Nanobody edits against bacterial ribosomal protein uS10

The target is the bacterial small ribosomal subunit protein uS10: MATQKIRIRLKAYDSKLLDQSAGEIVETAKRTGAKVAGPIPLPTRINKFTVLRSPHVDKKSREQFEIRTHKRLLDILEPTQQTLDALMKLDLSAGVDVEIKS

The starting nanobody, numbered sequentially along the chain: EVQLVESGGGLVQTGGSLRLSCTASGSISIFNIMGWYRQVPGTQYELVAGILRSGSALYEDSVKGRFTISRDNAKNTLYLQMNSLKPEDTGMYYCAGRRGRPLGISWGQGTQVTVSS

The two are predicted to dock like this:
Amino acid sequence: MATQKIRIRLKAYDSKLLDQSAGEIVETAKRTGAKVAGPIPLPTRINKFTVLRSPHVDKKSREQFEIRTHKRLLDILEPTQQTLDALMKLDLSAGVDVEIKS
Amino acid sequence: EVQLVESGGGLVQTGGSLRLSCTASGSISIFNIMGWYRQVPGTQYELVAGILRSGSALYEDSVKGRFTISRDNAKNTLYLQMNSLKPEDTGMYYCAGRRGRPLGISWGQGTQVTVSS
Repeated sequence: MATQKIRIRLKAYDSKLLDQSAGEIVETAKRTGAKVAGPIPLPTRINKFTVLRSPHVDKKSREQFEIRTHKRLLDILEPTQQTLDALMKLDLSAGVDVEIKS
Repeated sequence: EVQLVESGGGLVQTGGSLRLSCTASGSISIFNIMGWYRQVPGTQYELVAGILRSGSALYEDSVKGRFTISRDNAKNTLYLQMNSLKPEDTGMYYCAGRRGRPLGISWGQGTQVTVSS
């Protein structure tokens, strides 16, 4: 009677890599007989920082950089033991952070 | 690197019970999925039981109702309680954990379970 769900949050600096990895998880889950909701985009995190070009603080000598963290959420519904086995062994790119929330 | 060490294997008669333990050298909270694999001689590795960080567990059909996976984060230990053992449960049992950061799998060295007729 208990309905099991695996909620996965994916994060990466490279949105193309992120979407590729999400697709691999979706295909893997479907191949094992589970159903998938998503992936859906979550708000992108933008971190900004400033680097000075000279020892004197001067507007002309400053550079601003930003790092964007892209995020996706997906749910695997009705997972099976085969689903867990496949997820255990799935080879994803090192540039993707995978968090299983539930 | 977090190391996993299994214990609790042995020889037991049909119908008996064993409890396998898998102790980690560090926090098991780093594992998104943990599980017990077994290899029966002449076969491929199979996932017998898996457990999510949330505590939700999934089992191979042949062990449902007989085996229980659990985790104790305070002791950094994964357990497999095996009841009503059958000769076909004989095999080498491995503890495994899937990390989400960095990505990868940690494996134990295995512990032998032998169920006599």

Every structure and binding outcome here is predicted by computation, and none has been measured.

Mutant 1 is G35W+R98Q+L103F. In the binder, Gly35 grazes the target's Met88, Leu103 rests on Val98, and Arg98 lies against Met88 while hydrogen-bonding to the target backbone at Leu87, Met88 and Leu90. It ranks far lower, with no reliable binding pose. Shorter, neutral glutamine may miss those backbone carbonyls, though the added aromatic bulk could also contribute.

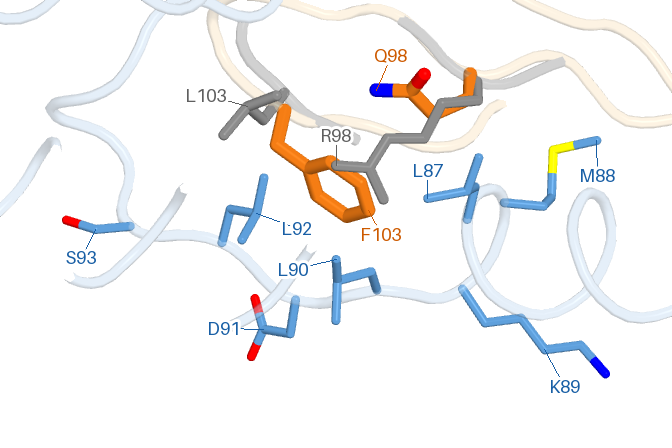
R98Q and L103F overlaid on the parent's pose near target Leu87 to Ser93, with old side chains gray, new ones orange and target residues blue. Here and below, any dashes link polar atoms that lie close in one sampled model; the text counts only contacts that most of the models share.

Mutant 2, G50V+L103F, changes a glycine that skims target Leu84 and the leucine on target Val98. The modelled interface deteriorates. Val50 meets Leu84, and Phe103 reaches Leu90, Leu92 and Val98, but the binder's Ile33 and Leu47 lose Leu84. Valine may be displacing its neighbours.

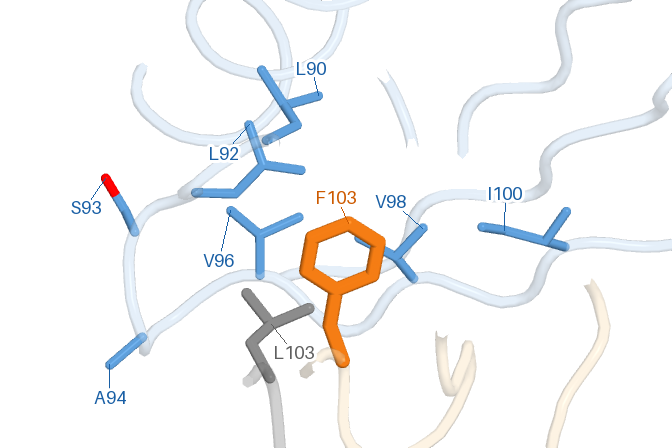
L103F beside target Leu90, Leu92 and Val98.

Mutant 3 combines N32R+G35S+S56L. Asn32 sits against target Ile100, while Gly35 and Ser56 only brush target Met88 and Gln4. The predicted effect is strongly negative. No dependable pose emerges, leaving no contacts to show which edit is responsible.

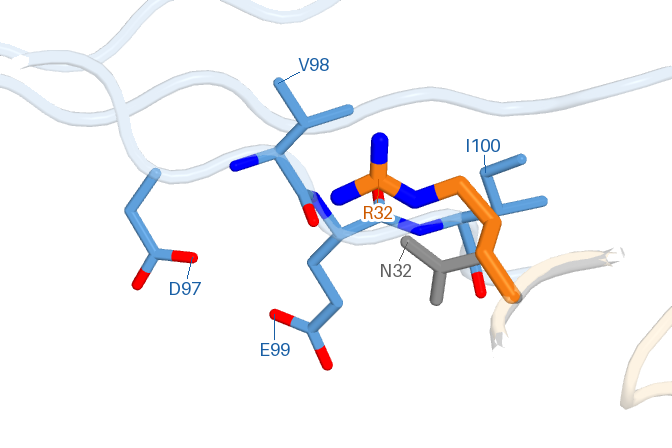
N32R overlaid on the parent's pose beside target Asp97 to Ile100.

Mutant 4 carries L52F+R98S, replacing the leucine against target Ile6 and the arginine that bonds to the target backbone around Met88. By the model, it is much less likely to bind, and its placement is uncertain. Serine is probably too short for arginine's hydrogen bonds, and phenylalanine may fit poorly too.

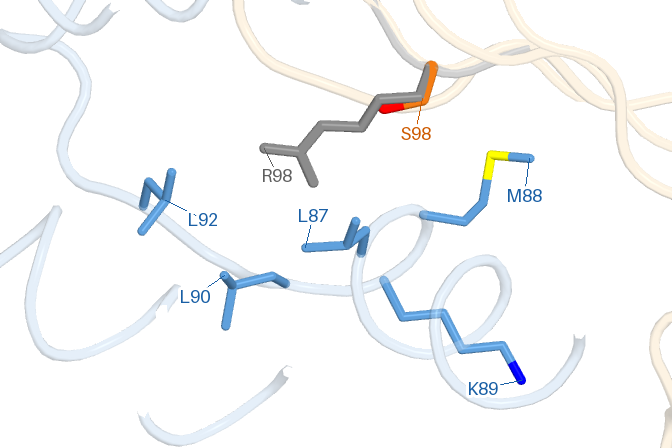
R98S overlaid on the parent's pose near target Leu87, Met88 and Leu90.

Mutant 5, G35S+L52Q+R98A, alters the glycine near target Met88, the leucine on target Ile6 and the backbone-binding arginine. It ranks far lower and has no trustworthy pose. Alanine offers no side-chain hydrogen bonds and glutamine makes a hydrophobic contact polar, so either could matter.

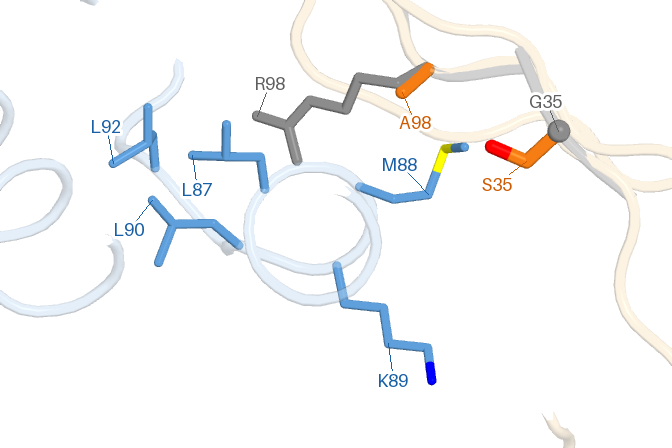
R98A and G35S overlaid on the parent's pose near target Leu87, Met88 and Leu90.

Mutant 6 is Y59V+G97W, at positions that lightly touch target Gln81 and Met88, respectively. The pair is predicted to be harmful. Both contacts stay marginal, so they do not explain the result.

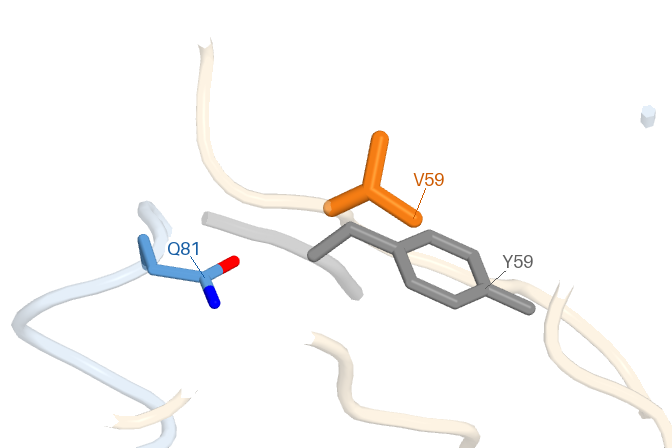
Y59V beside target Gln81.

Mutant 7 makes G35F+I105S around target Met88, which Gly35 grazes and Ile105 leans on. It ranks lower. Phe35 reaches Leu84 and Met88, and the binder's Ser105, Ala96 and Trp107 touch Met88, but its Ile33 loses that contact. The ring may disturb the existing fit, or serine may cover methionine less well than isoleucine.

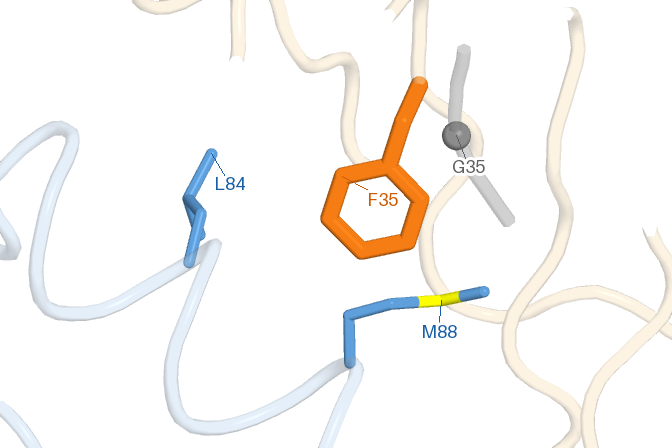
G35F beside target Leu84 and Met88.

Mutant 8 is N32Q alone, at the CDR1 asparagine against target Ile100. The modelled interface improves, and this becomes the parent sequence. Gln32 keeps Ile100 and adds a hydrogen bond to the backbone of target Val98. The extra methylene probably brings the amide within reach of that strand.

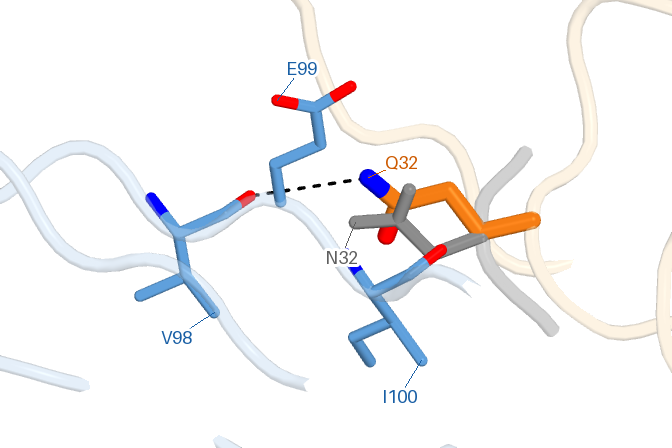
N32Q beside target Val98, Glu99 and Ile100.

Mutant 9 brings I33T+M34I+A57K. Ile33 nestles among target Leu84, Leu87, Met88 and Ile100, Met34 skims Met88, and Ala57 makes a backbone hydrogen bond with target Gln4. It is far less likely to bind, by the model, which cannot place it reliably. Smaller, polar threonine plausibly suits that hydrophobic patch poorly, although the edit is not isolated.

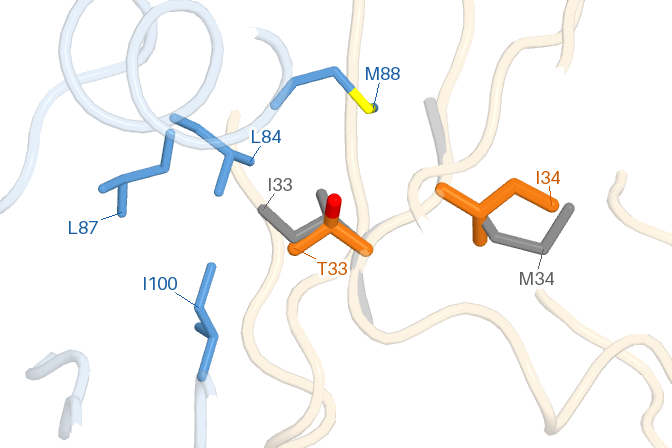
I33T and M34I overlaid on the parent's pose near target Leu84, Leu87, Met88 and Ile100.

Mutant 10, S54D+S56A, replaces CDR2 serines that brush the target's last residue, Ser102, with Ser56 also near Gln4. It ranks higher, and both edits join the parent sequence. Asp54 hydrogen-bonds to the side chain and backbone of Ser102, while Ala56 makes only light contact. The binder's Leu52 gains Ile100 and Lys101, and Ala57 shifts its backbone bond from Gln4 to Thr3. Aspartate may anchor the chain end, but the credit belongs to the pair.

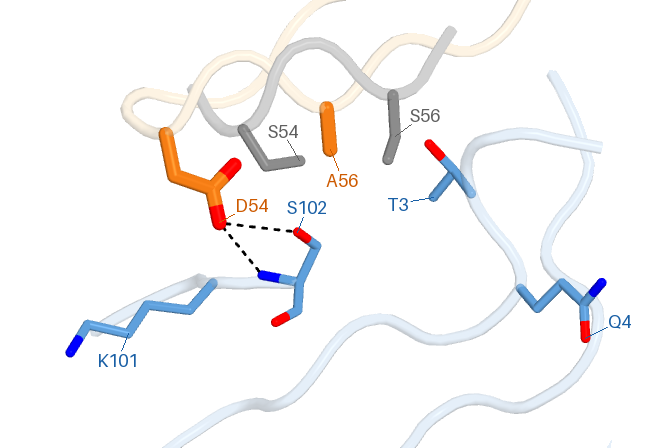
S54D and S56A beside target Thr3, Gln4, Lys101 and Ser102.

Mutant 11 is L58S+L103F+I105L. On the target, Leu58 touches Thr3, Pro79 and Leu84, Leu103 now touches Asp91 and Leu92, and Ile105 touches Met88 and Lys89. The set is predicted to be harmless but no help, and is not kept. Ser58 meets Met1 and hydrogen-bonds to Gln81, and Phe103 adds Leu90 and Val98, while Leu105 only grazes Met88. Gains and losses may cancel.

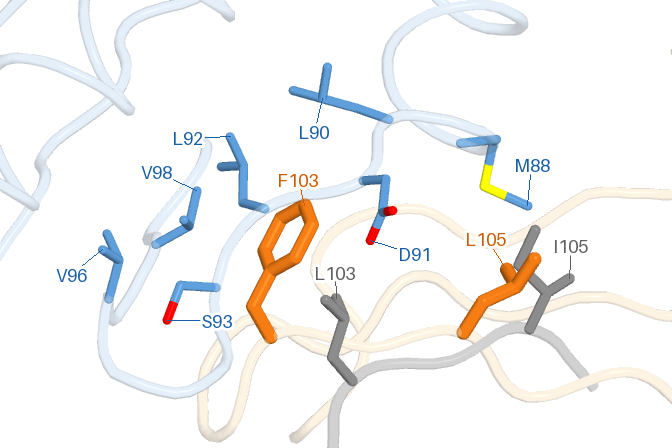
L103F and I105L near target Met88, Leu90, Asp91, Leu92 and Val98.

Mutant 12 tries Q32K+A56S+L103F. Gln32 holds target Val98 and Ile100, Ala56 skims Thr3 and Ser102, and Leu103 lies on Asp91 and Leu92. The predicted effect is negative. Lys32 keeps the Val98 bond but loses Ile100, Ser56 bonds to Ser102, and Phe103 has no stable contact. The binder's Arg98 gains a salt bridge with target Asp91, but its Arg101 loses one with Asp97. Lysine's nearby charge may be pushing Arg101 away.

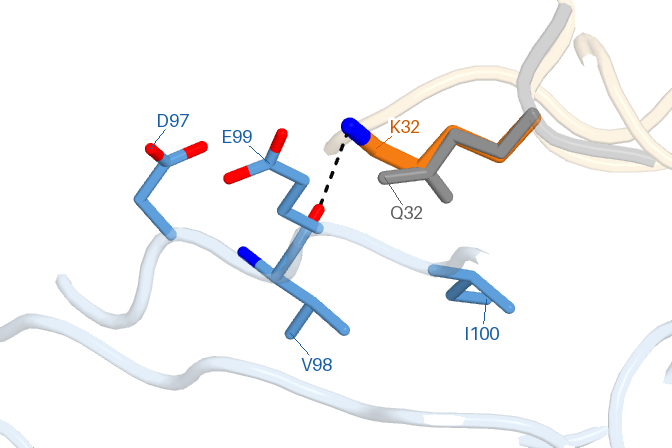
Q32K beside target Asp97 to Ile100.

Mutant 13 is G35S alone, at the glycine grazing target Met88. Its rank is essentially unchanged, so the parent sequence stays. Ser35 now rests against Met88, while the binder's Leu52 loses Ile6. A small side chain seems tolerated, which suggests that other edits drove the drops in mutants 3 and 5.

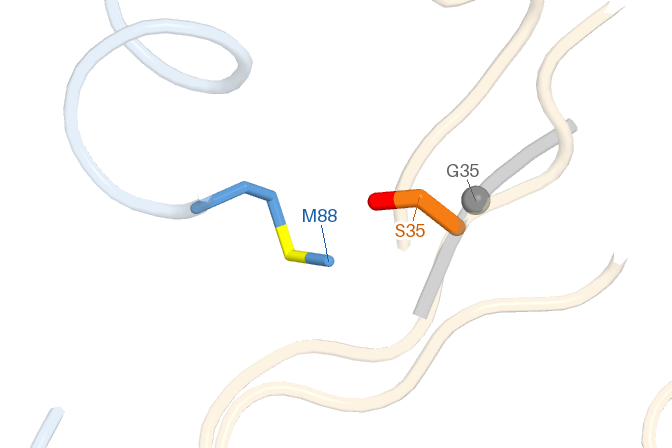
G35S beside target Met88.

Mutant 14 combines R53S+L58I+L103F. Arg53 has no lasting target contact, Leu58 meets target Thr3, Pro79 and Leu84, and Leu103 meets Asp91 and Leu92. This set is predicted to be helpful and becomes the parent sequence. Branched Ile58 adds Thr80 and Gln81, perhaps fitting the start of the helix better. Phe103 lies along Lys89, Leu90 and Asp91. Ser53 brushes Ile100 and Lys101, and removing arginine's charge may help the binder's Asp54 make its new contact with Lys101. No single edit can take the credit, and L103F also appears in mutants that rank lower.

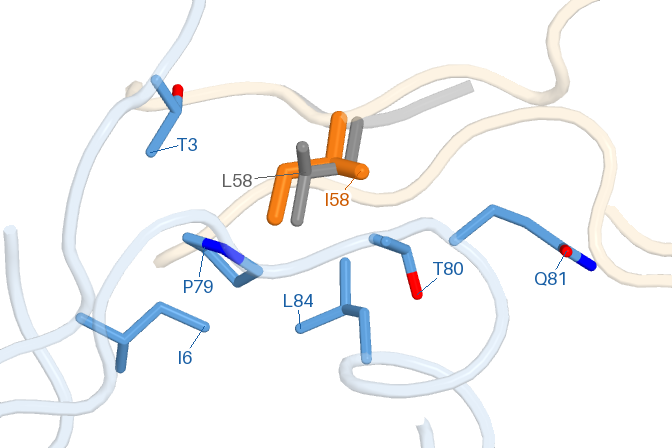
L58I beside target Thr3, Pro79, Thr80, Gln81 and Leu84.

Mutant 15 is M34L+L52S+I105E. Met34 skims target Met88, Leu52 covers Ile6, Lys101 and Ser102, and Ile105 rests on Met88 and Lys89. The modelled interface deteriorates sharply. Leu34 remains peripheral, Ser52 keeps only a hydrogen bond to Ser102, and Glu105 hardly reaches its partners. The binder's Asp54 loses some contacts, and its Arg101 nears the like-charged target Lys11. Giving up hydrophobic packing at both 52 and 105 is a likely cause.

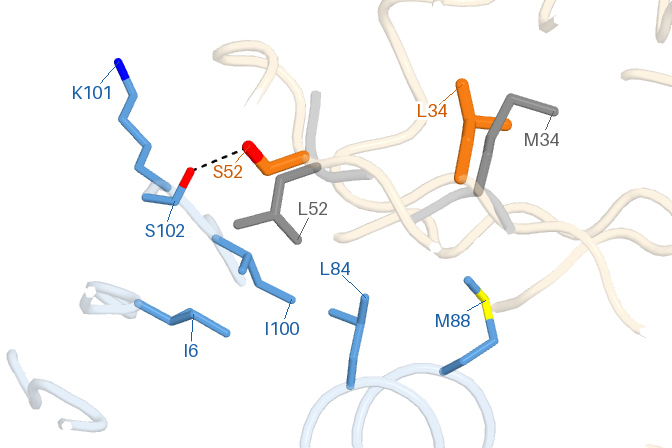
L52S and M34L near target Ile6, Met88, Lys101 and Ser102.

Mutant 16, R98I, changes only the arginine bonded to the target backbone at Leu87, Met88 and Leu90. It ranks lower. Ile98 still touches Met88 but cannot make those bonds, and the binder's Gln32 shifts its bond from target Val98 to Ile100. Arginine probably caps the exposed carbonyls at the helix end, a role that hydrophobic contact does not replace.

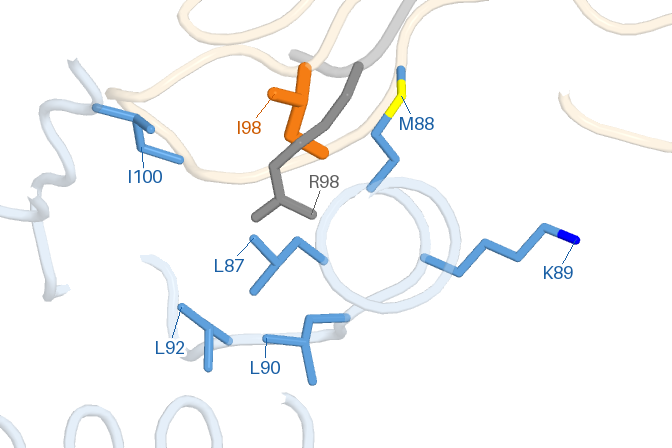
R98I beside target Leu87, Met88 and Leu90.

The best design is mutant 14, carrying N32Q+R53S+S54D+S56A+L58I+L103F. It ranks far higher than the start, and its interface is predicted with confidence: EVQLVESGGGLVQTGGSLRLSCTASGSISIFQIMGWYRQVPGTQYELVAGILSDGAAIYEDSVKGRFTISRDNAKNTLYLQMNSLKPEDTGMYYCAGRRGRPFGISWGQGTQVTVSS

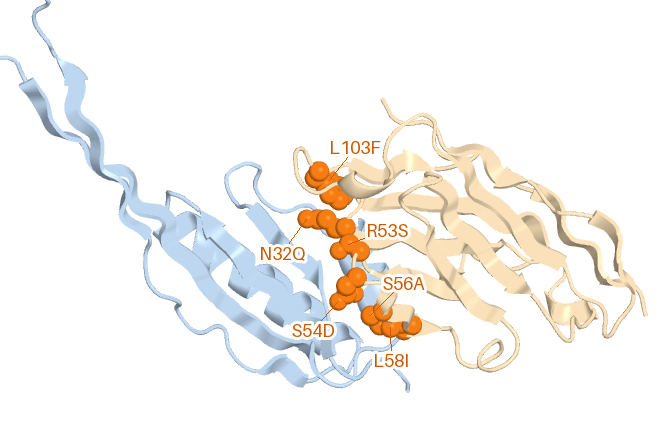
The final complex, with the target pale blue, the binder pale orange and the changed side chains as orange spheres.

The predictions favor hydrophobic cover for the target's Leu84, Leu87 and Met88, supplied by binder Ile33, Tyr37, Leu47, Ile58 and Ile105, with Leu52 against target Ile6. They also favor well-placed polar groups around that patch: Arg98 for the backbone at the helix end, Gln32 for the backbone of target Val98, and Asp54, tested together with Ala56, for target Ser102. The binder's Tyr37 and Arg101 pair with target Asp85 and Asp97, though neither was varied. Phenylalanine at 103 seems to depend on context.

By the model, the clearest thing to avoid is replacing Arg98. Other warnings come only from combined edits: large residues at 35, 50 or 97, positive charge at 32, and polar residues at 33, 52 or 105. Extra contacts alone do not ensure a better prediction, especially when existing ones are displaced.